# Side-chain swaps in a nanobody against a DUF2344 protein

The target is a DUF2344 domain-containing protein from Oscillospiraceae.

Target sequence: MSKRRLKFSKLNMAKYISHLDLLRCFTRSIMRAELPVKYSNGFNPHQKITFSLPLSIGVTSDSEFVDIDFEDGIKDSEIMERLNNNLPPDMRILNVGDIKDSANDIVSAKYQVKIISDKVITDEKVKGFFDMPEYTIMKKTKKKGEQPVNLMDFIIDYSISEHSESSDGSILQMELILSAGGQKNLKPEIAVKALSDYLATEINIISYDIHRTEIYISEKEGLKVFE

Starting nanobody, numbered sequentially: QVQLQESGGGLVQPGGSLRLSCAASGDSLRGFNIGWYRQAPGHQRELVAVKDVGGIETYTESVKGRFTISRDNARKMVYLQMNSLKPEDTAVYYCNADRNNLLSSSEPEPAYWGQGTQVTVSS

Structure prediction before any mutation:
Amino acid sequence: MSKRRLKFSKLNMAKYISHLDLLRCFTRSIMRAELPVKYSNGFNPHQKITFSLPLSIGVTSDSEFVDIDFEDGIKDSEIMERLNNNLPPDMRILNVGDIKDSANDIVSAKYQVKIISDKVITDEKVKGFFDMPEYTIMKKTKKKGEQPVNLMDFIIDYSISEHSESSDGSILQMELILSAGGQKNLKPEIAVKALSDYLATEINIISYDIHRTEIYISEKEGLKVFE
Amino acid sequence: QVQLQESGGGLVQPGGSLRLSCAASGDSLRGFNIGWYRQAPGHQRELVAVKDVGGIETYTESVKGRFTISRDNARKMVYLQMNSLKPEDTAVYYCNADRNNLLSSSEPEPAYWGQGTQVTVSS
């Protein structure tokens, strides 16, 4: 099997590595690991590496995917071991396996969101925002610059996980499932900023952390974990 | 919790059209797969159409090209547009909402069903 799908995590300070720098990071790490990657044809060959879904700067993940085309004969365990010895400290290969799903079929992603605020964001306030039928924001598009869109069309589901207190403020932990992929996509920080704007007359958000946990495709019987 | 109520059934001639509506009350339909099922006398309830949380629509073969499922989350409505109706489409039609199971903090929920609306296509 020449093409392999690698699942990887991107944690801590690695969250600040841009998508373009992520490609460079993998390119260099493959070279250092002396892995037998296939190259493109032509005058300027490059390693055959394809990421399944971009991740926003500042967002962590334990469910990122990259497809790499290797020469025959390398074992999955060897790919995993050599890359893990050569990747930056906050990036790790979690699995190497067959390509089962097409990245073109990605429709959504799940995120854990931790919000620190100066006052408790109550369940009523969370529901009061996310259950609205419409919330208009300005969103950049590839072709037309900023356009008004209804944020709520991009929010597939949400849940409240936990409330707690810290020396830095009140903590809300929640989950979000958002549209993701080439057809329809919402960056998770846009949803958090909209919530922040909605609350701003009463509650100030001090900081937030966003972590992608799953990527989904749509199948006949609903959303399925991408693999 | 969600409560579902169908409307729009009735008697129609072959080749005619009906639009079924399903009004939801209680919680938002956000996060639910929505669907229509039907049951003719002496038969098991069968799938007609489903629209999942990702927007993918699935239809049983006998209705493809004739029926269209849709939803309006703002109005908490689910619809089934039925065109080119045939006598074999005669049944009680049920609206269905089934919570996706993707959120780790959600408690399990049973599927929600409406009480049904009769569609009769007279020959």
């Amino acid at each position: 099997m020449s093409k392999r799908r690698l699942k990887f995590s991107k944690l801590n300070m690695a969250k600040y590595i841009s998508h373009l720098d992520l490609l460079r990071c993998f390119t260099r790490s493959i070279m250092r690991a002396e892995l037998p990657v296939k190259y493109s044809n032509g005058f300027n060959p490059h390693q055959k590496i394809t990421f399944s879904l971009p991740l926003s700067i500042g967002v962590t993940s334990d469910s990122e995917f990259v497809d790499i085309d290797f020469e025959d004969g390398i074992k999955d365990s060897e790919i995993m071991e050599r890359l893990n010895n050569n990747l930056p400290p906050d990036m790790r290969i979690l699995n190497v396996g067959d390509i089962k799903d097409s990245a073109n079929d990605i429709v959504s992603a799940k995120y854990q969101v931790k919000i620190i605020s100066d006052k408790v964001i109550t369940d009523e306030k969370v529901k009061g925002f996310f259950d609205m039928p419409e919330y208009t924001i300005m969103k950049k598009t590839k072709k037309k610059g900023e356009q008004p869109v209804n944020l709520m069309d991009f929010i597939i589901d949400y849940s409240i996980s936990e409330h707690s207190e810290s020396s830095d403020g009140s903590i809300l932990q929640m989950e979000l499932i958002l549209s993701a992929g080439g057809q329809k996509n919402l960056k998770p920080e846009i949803a958090v900023k909209a919530l922040s704007d909605y609350l701003a007359t009463e509650i100030n958000i001090i900081s937030y952390d966003i972590h992608r946990t799953e990527i989904y495709i749509s199948e006949k019987e609903g959303l399925k974990v991408f693999e | 919790q969600v409560q579902l109520q169908e409307s729009g059934g009735g008697l129609v001639q072959p080749g005619g059209s009906l639009r079924l509506s399903c009004a939801a009350s209680g919680d938002s339909l956000r996060g639910f797969n929505i669907g229509w099922y039907r049951q003719a006398p002496g038969h098991q309830r069968e799938l007609v159409a489903v629209k999942d949380v990702g927007g993918i629509e699935t239809y049983t073969e006998s209705v493809k090209g004739r029926f269209t499922i849709s939803r309006d989350n703002a109005r908490k409505m689910v619809y089934l547009q039925m065109n080119s109706l045939k006598p074999e489409d005669t049944a009680v039609y049920y609206c269905n909402a089934d919570r996706n199971n993707l959120l780790s903090s959600s408690e399990p929920e049973p599927a929600y069903w409406g009480q049904g609306t009769q569609v009769t296509v007279s020959s």

Nothing here is measured: all structures and effects on binding are computed predictions.

## Leucine 102 to tyrosine, serine 105 to proline

This variant is predicted to weaken binding greatly, and the starting design stays. In CDR3, Leu102 packs against the target's Ile177, Tyr216 and Leu223, while Ser105 hydrogen-bonds to its Ser159 and Glu175. Proline has neither a hydroxyl nor a backbone NH, a plausible cost, but the variant has no reliable placement to confirm this.

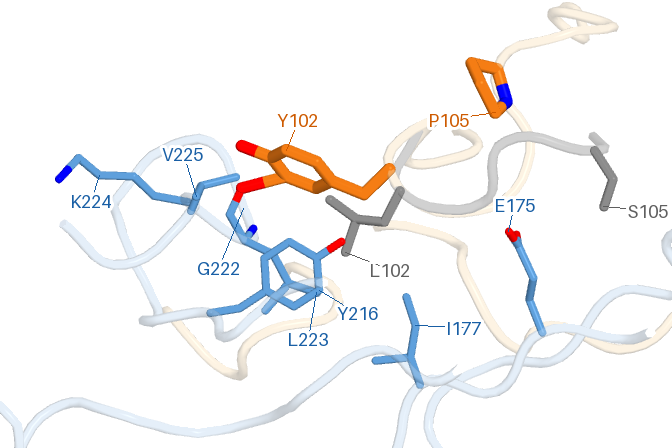
Tyr102 and Pro105 near the target's Glu175, Ile177 and Leu223, with old side chains gray, new ones orange and target residues blue. In every panel, a dashed line is a polar contact in that particular model; some don't hold up in repeat predictions, and the text doesn't count them.

## Aspartate 52 to asparagine

The swap is expected to enhance affinity and gives the best design so far. In CDR2, Asp52 hydrogen-bonds to the target's Ser218; Asn52 bonds to the Glu219 backbone instead, still resting against Gly222. The binder's Asn33 also gains a bond to the target's Glu221 backbone. A neutral amide that can donate hydrogen bonds probably suits this acidic loop better than a negative charge.

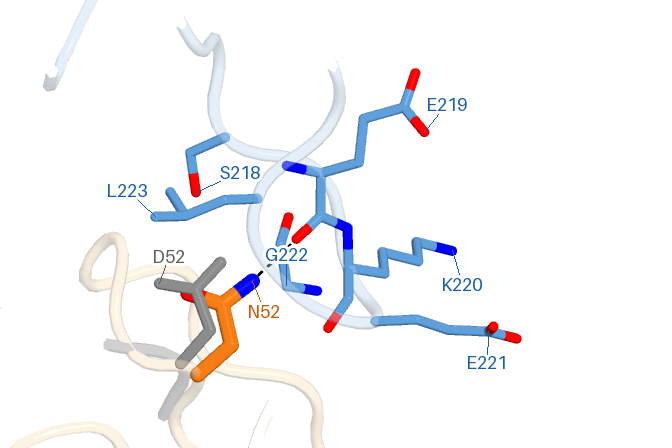
Aspartate 52 to asparagine, beside target residues Ser218 to Leu223.

## Serine 28 to asparagine, glycine 31 to aspartate, arginine 99 to lysine

The calculation strongly disfavors these swaps and finds no dependable binding position. In the best design so far, Ser28 grazes the target's Asp131, Gly31 shares a backbone hydrogen bond with its Ile156, and Arg99 forms a salt bridge with its Asp157. Asp31 may be repelled by those aspartates, though no swap is tested separately.

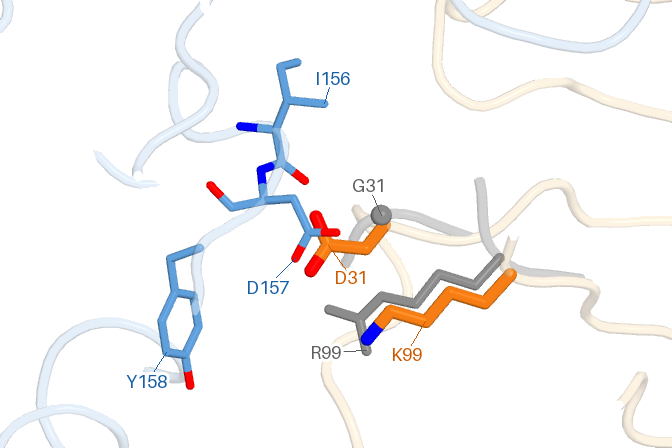
Asp31 and Lys99 laid onto the earlier pose, near the target's Ile156, Asp157 and Tyr158.

## Aspartate 27 to tyrosine, arginine 30 to asparagine, leucine 102 to lysine, serine 105 to lysine

A large predicted loss follows, with no credible complex. Arg30 in CDR1 normally hydrogen-bonds to the target's backbone at Met152 and Ile155, which the shorter asparagine may not reach. Lys102 brings charge to a hydrophobic patch, and Lys105 removes a well-connected hydroxyl. Any of these could contribute.

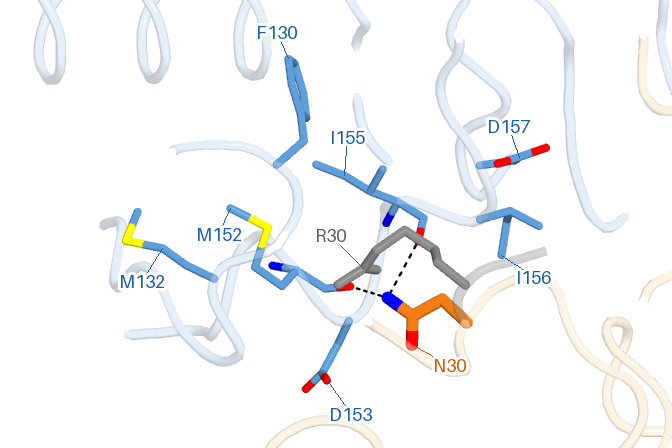
Arginine 30 to asparagine, near the target's Met152, Ile155 and Ile156.

## Arginine 99 to tryptophan, serine 104 to asparagine, serine 105 to aspartate

Together these swaps are predicted to destabilize the complex severely, leaving its geometry uncertain. Tryptophan cannot keep the salt bridge to the target's Asp157. Both serines hydrogen-bond to the target's Glu175, and an aspartate there would presumably face a like charge.

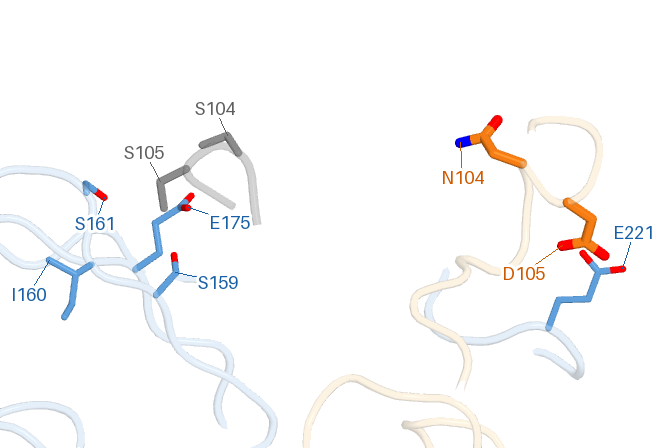
Asn104 and Asp105 laid onto the earlier pose, near the target's Ser159, Ser161 and Glu175.

## Isoleucine 56 to tyrosine, asparagine 100 to aspartate, leucine 103 to phenylalanine

Affinity is expected to fall sharply, and the variant cannot be placed with confidence. Ile56 lies against the target's Ser218 and Glu219, and Leu103 against its Asp157 to Ser159, Glu175 and Ile177. Asn100 skims the target's Glu221, so added negative charge is one possible cause.

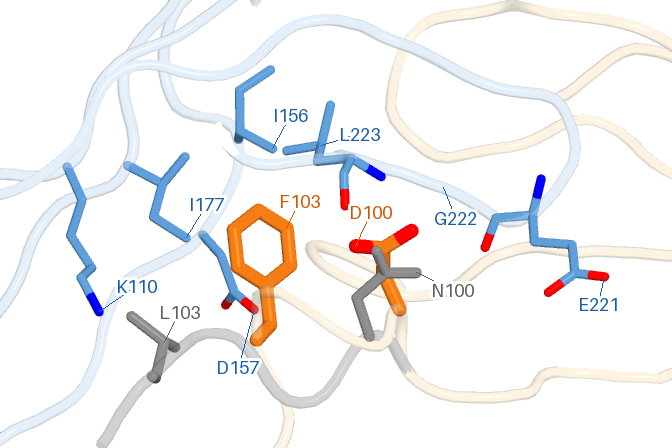
Asp100 and Phe103 laid onto the earlier pose, near the target's Asp157, Ile177 and Glu221.

## Arginine 99 to tyrosine, leucine 103 to tyrosine, serine 104 to glutamine

This combination is heavily disfavored by the calculation, which settles on no trustworthy arrangement. It removes the charge paired with the target's Asp157 and lengthens the side chain bonded to its Glu175. The effect of Tyr103 cannot be separated from these.

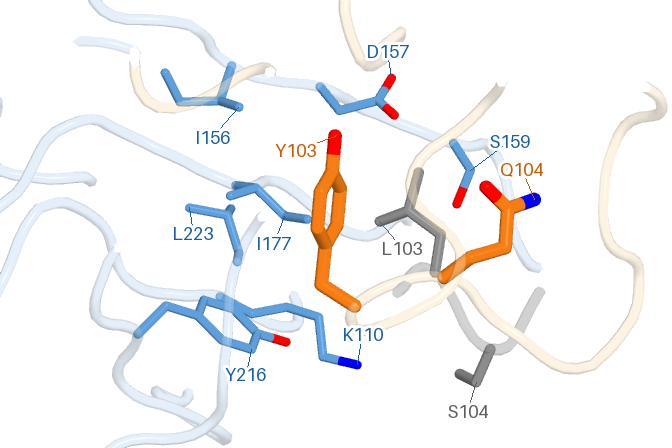
Tyr103 and Gln104 laid onto the earlier pose, near the target's Asp157, Ser159 and Ile177.

## Glycine 31 to phenylalanine, asparagine 100 to isoleucine, leucine 103 to phenylalanine

The variant is expected to reduce affinity and is set aside. Phe31 trades glycine's backbone bond for packing on the target's Asp131 and Ile156 to Tyr158, and Phe103 adds its Lys110 to leucine's contacts. However, Ile100 puts a nonpolar group beside the target's Glu221, and Asn52 loses its bond to the target's Glu219. These drawbacks may outweigh the extra packing.

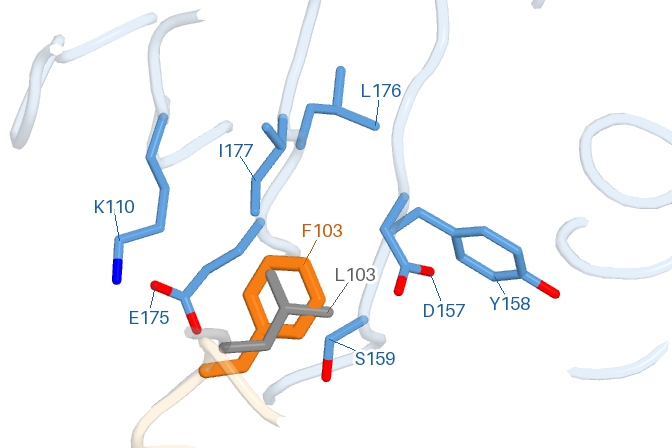
Leucine 103 to phenylalanine, among the target's Lys110, Tyr158, Glu175 and Ile177.

## Aspartate 27 to glycine

Predicted affinity is essentially unchanged, so Asp27 stays. Neither side of this CDR1 swap makes a lasting contact with the target, which probably explains the indifference.

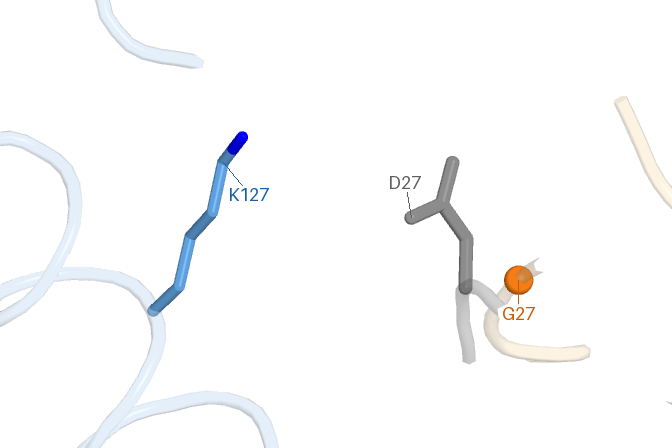
Aspartate 27 to glycine, shown with the target's Lys127.

## Valine 53 to isoleucine, glycine 54 to valine

The pair brings a predicted gain and is carried forward. Val53 contacts the target's Leu223, and Ile53 also reaches its Ile156. Gly54 hardly meets the target, whereas Val54 sits against its Val107, Ile156 and Leu223. Covering this hydrophobic patch with branched side chains is the likely benefit, and Asn100 also picks up a hydrogen bond to the target's Asp157.

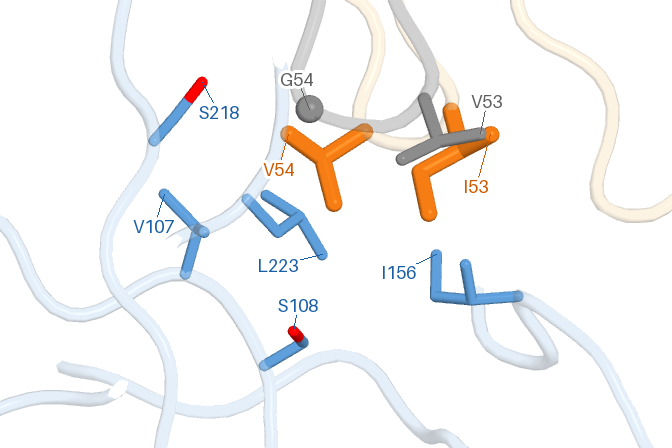
Ile53 and Val54 by the target's Val107, Ile156 and Leu223.

## Glycine 31 to arginine, isoleucine 53 to phenylalanine, serine 106 to threonine

These swaps are predicted to weaken binding substantially. Arg31 exchanges a backbone bond for salt bridges to the target's Asp131 and Asp157, Phe53 keeps isoleucine's partners, and Thr106 remains peripheral. Arg30 and Val54 lose some packing, perhaps through crowding, but the contacts do not explain so large a drop.

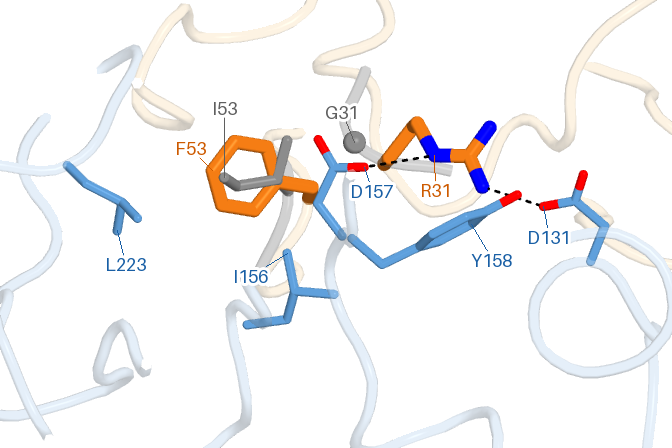
Arg31 and Phe53 near the target's Asp131, Ile156, Asp157 and Leu223.

## Isoleucine 56 to lysine, leucine 102 to tyrosine, leucine 103 to phenylalanine

Predicted to stabilize the complex, this variant becomes the best design so far. Tyr102 keeps leucine's contacts and adds a hydrogen bond to the target's Leu223 backbone. Phe103 again extends to the target's Lys110, while Lys56 only brushes its Ser218 to Lys220. The rings probably cover this surface more fully. Both appear in earlier disfavored variants, so those losses may stem from the accompanying swaps.

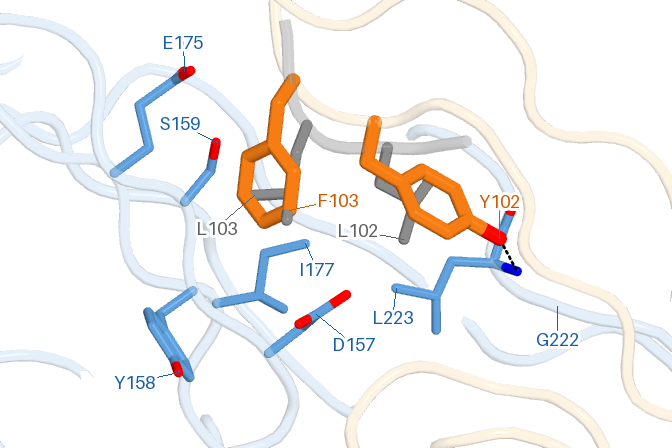
Tyr102 and Phe103 against the target's Tyr158, Ile177 and Leu223.

## Asparagine 52 to glutamine

This single swap is expected to reduce affinity drastically, and no convincing complex emerges. Asn52 now hydrogen-bonds to the target's Ser218 and to the backbone of Glu219 and Gly222. Glutamine offers the same amide one carbon farther out, which suggests that length matters as much as chemistry here.

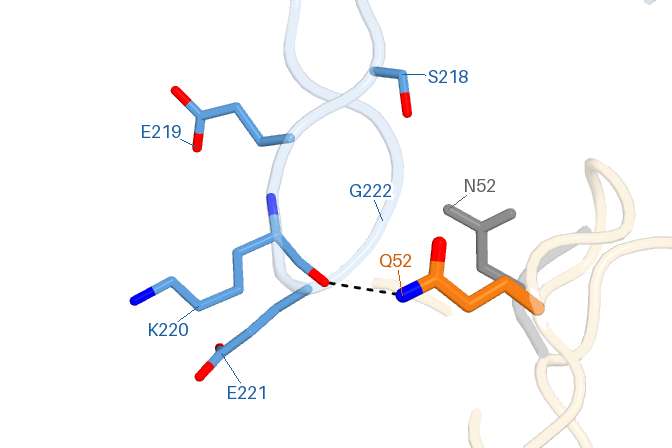
Asparagine 52 to glutamine, beside target residues Ser218 to Gly222.

## Arginine 99 to lysine, phenylalanine 103 to serine, serine 104 to alanine

The result is a steep predicted loss. Lys99 preserves the salt bridge to the target's Asp157, but Ser103 gives up all of the ring's packing. Ala104 moves onto much of the vacated surface, and Tyr102 loses its hydrogen bonds to the target's Lys110 and Leu223. CDR3 appears to shift without a large side chain at 103.

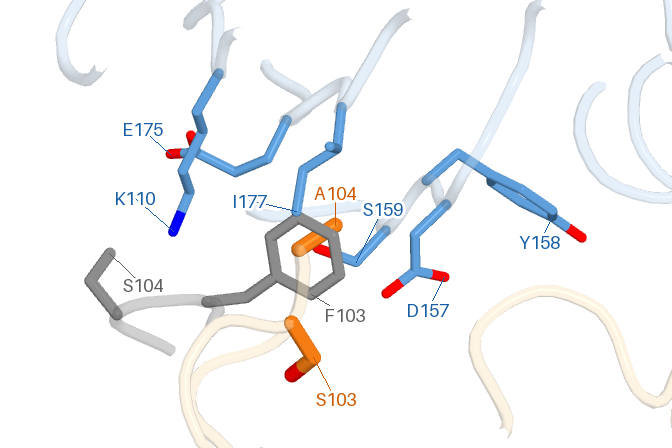
Ser103 and Ala104 near the target's Lys110, Tyr158 and Ile177, with the old binder laid onto the new pose.

## Glycine 31 to phenylalanine, asparagine 33 to serine, aspartate 98 to leucine, glutamate 107 to arginine

The calculation favors this variant, and all four swaps are kept. Phe31 replaces a backbone bond with packing on the target's Asp131, Asp157 and Tyr158. Ser33 loses asparagine's bond to the target's Glu221, but Leu98 now rests against that residue, where Asp98 has no steady contact. Position 107 stays clear of the interface. Extra packing and less negative charge facing an acidic surface may both help.

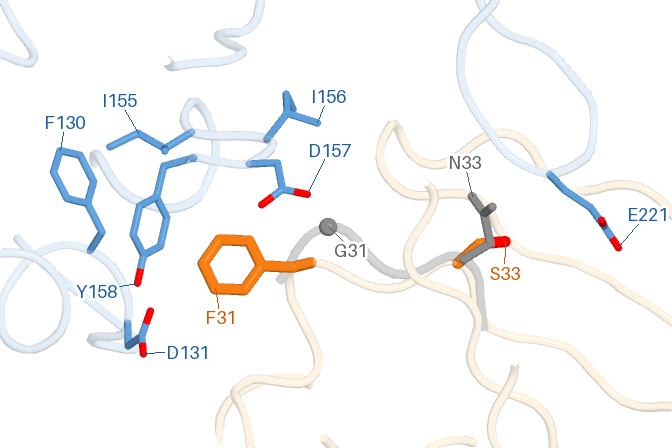
Phe31 and Ser33 near the target's Asp131, Asp157, Tyr158 and Glu221.

## Arginine 30 to tryptophan, phenylalanine 31 to leucine, asparagine 52 to histidine, phenylalanine 103 to tryptophan

Binding is predicted to weaken markedly, with no reliable placement. Tryptophan is unlikely to reproduce Arg30's hydrogen bonds to the target's backbone at Phe130, Met132, Met152 and Ile155. His52 may disrupt asparagine's bonds, and both phenylalanine contacts change, so the cause stays unresolved.

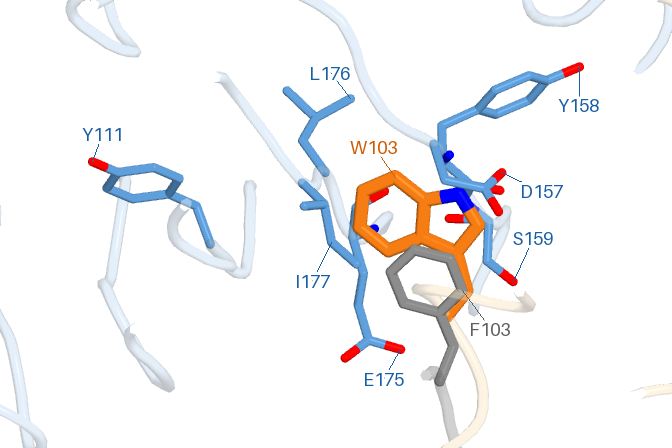
Trp103 laid onto the earlier pose, near the target's Tyr158, Glu175 and Ile177.

## The final design and what the target wants

The best design overall carries Phe31, Ser33, Asn52, Ile53, Val54, Lys56, Leu98, Tyr102, Phe103 and Arg107. Its interface is confidently modelled, and its predicted binding is far stronger than that of the start.

Final sequence: QVQLQESGGGLVQPGGSLRLSCAASGDSLRFFSIGWYRQAPGHQRELVAVKNIVGKETYTESVKGRFTISRDNARKMVYLQMNSLKPEDTAVYYCNALRNNYFSSSRPEPAYWGQGTQVTVSS

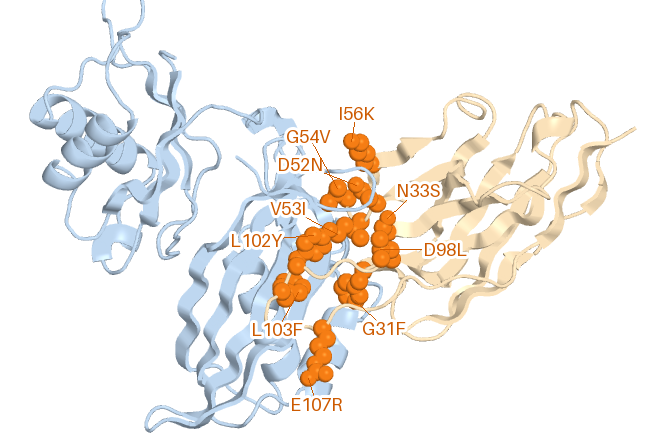
The final complex, with the target pale blue, the binder pale orange and changed side chains as orange spheres.

The predictions favor polar anchors surrounded by fitted packing. Asparagine at binder position 52 has the clearest support, outperforming both aspartate and glutamine in single swaps against the target's Ser218 to Gly222 loop. Arg30 holds the target's backbone, Arg99 pairs with its Asp157, and Ser105 bonds to its Ser159 and Glu175. Every variant replacing one of these three is disfavored, though always with other swaps present.

For packing, the predictions favor branched hydrophobic residues at 53 and 54 over the target's Val107, Ile156 and Leu223, tyrosine at 102 over its Ile177 and Leu223, and phenylalanine at 31 and 103 beside its Tyr158. Support for these comes from combined swaps.

The calculations argue against lengthening residue 52 and, less directly, against shrinking residue 103 or adding negative charge near the target's Asp131, Asp157, Glu175 and Glu221. New salt bridges alone do not guarantee a predicted gain.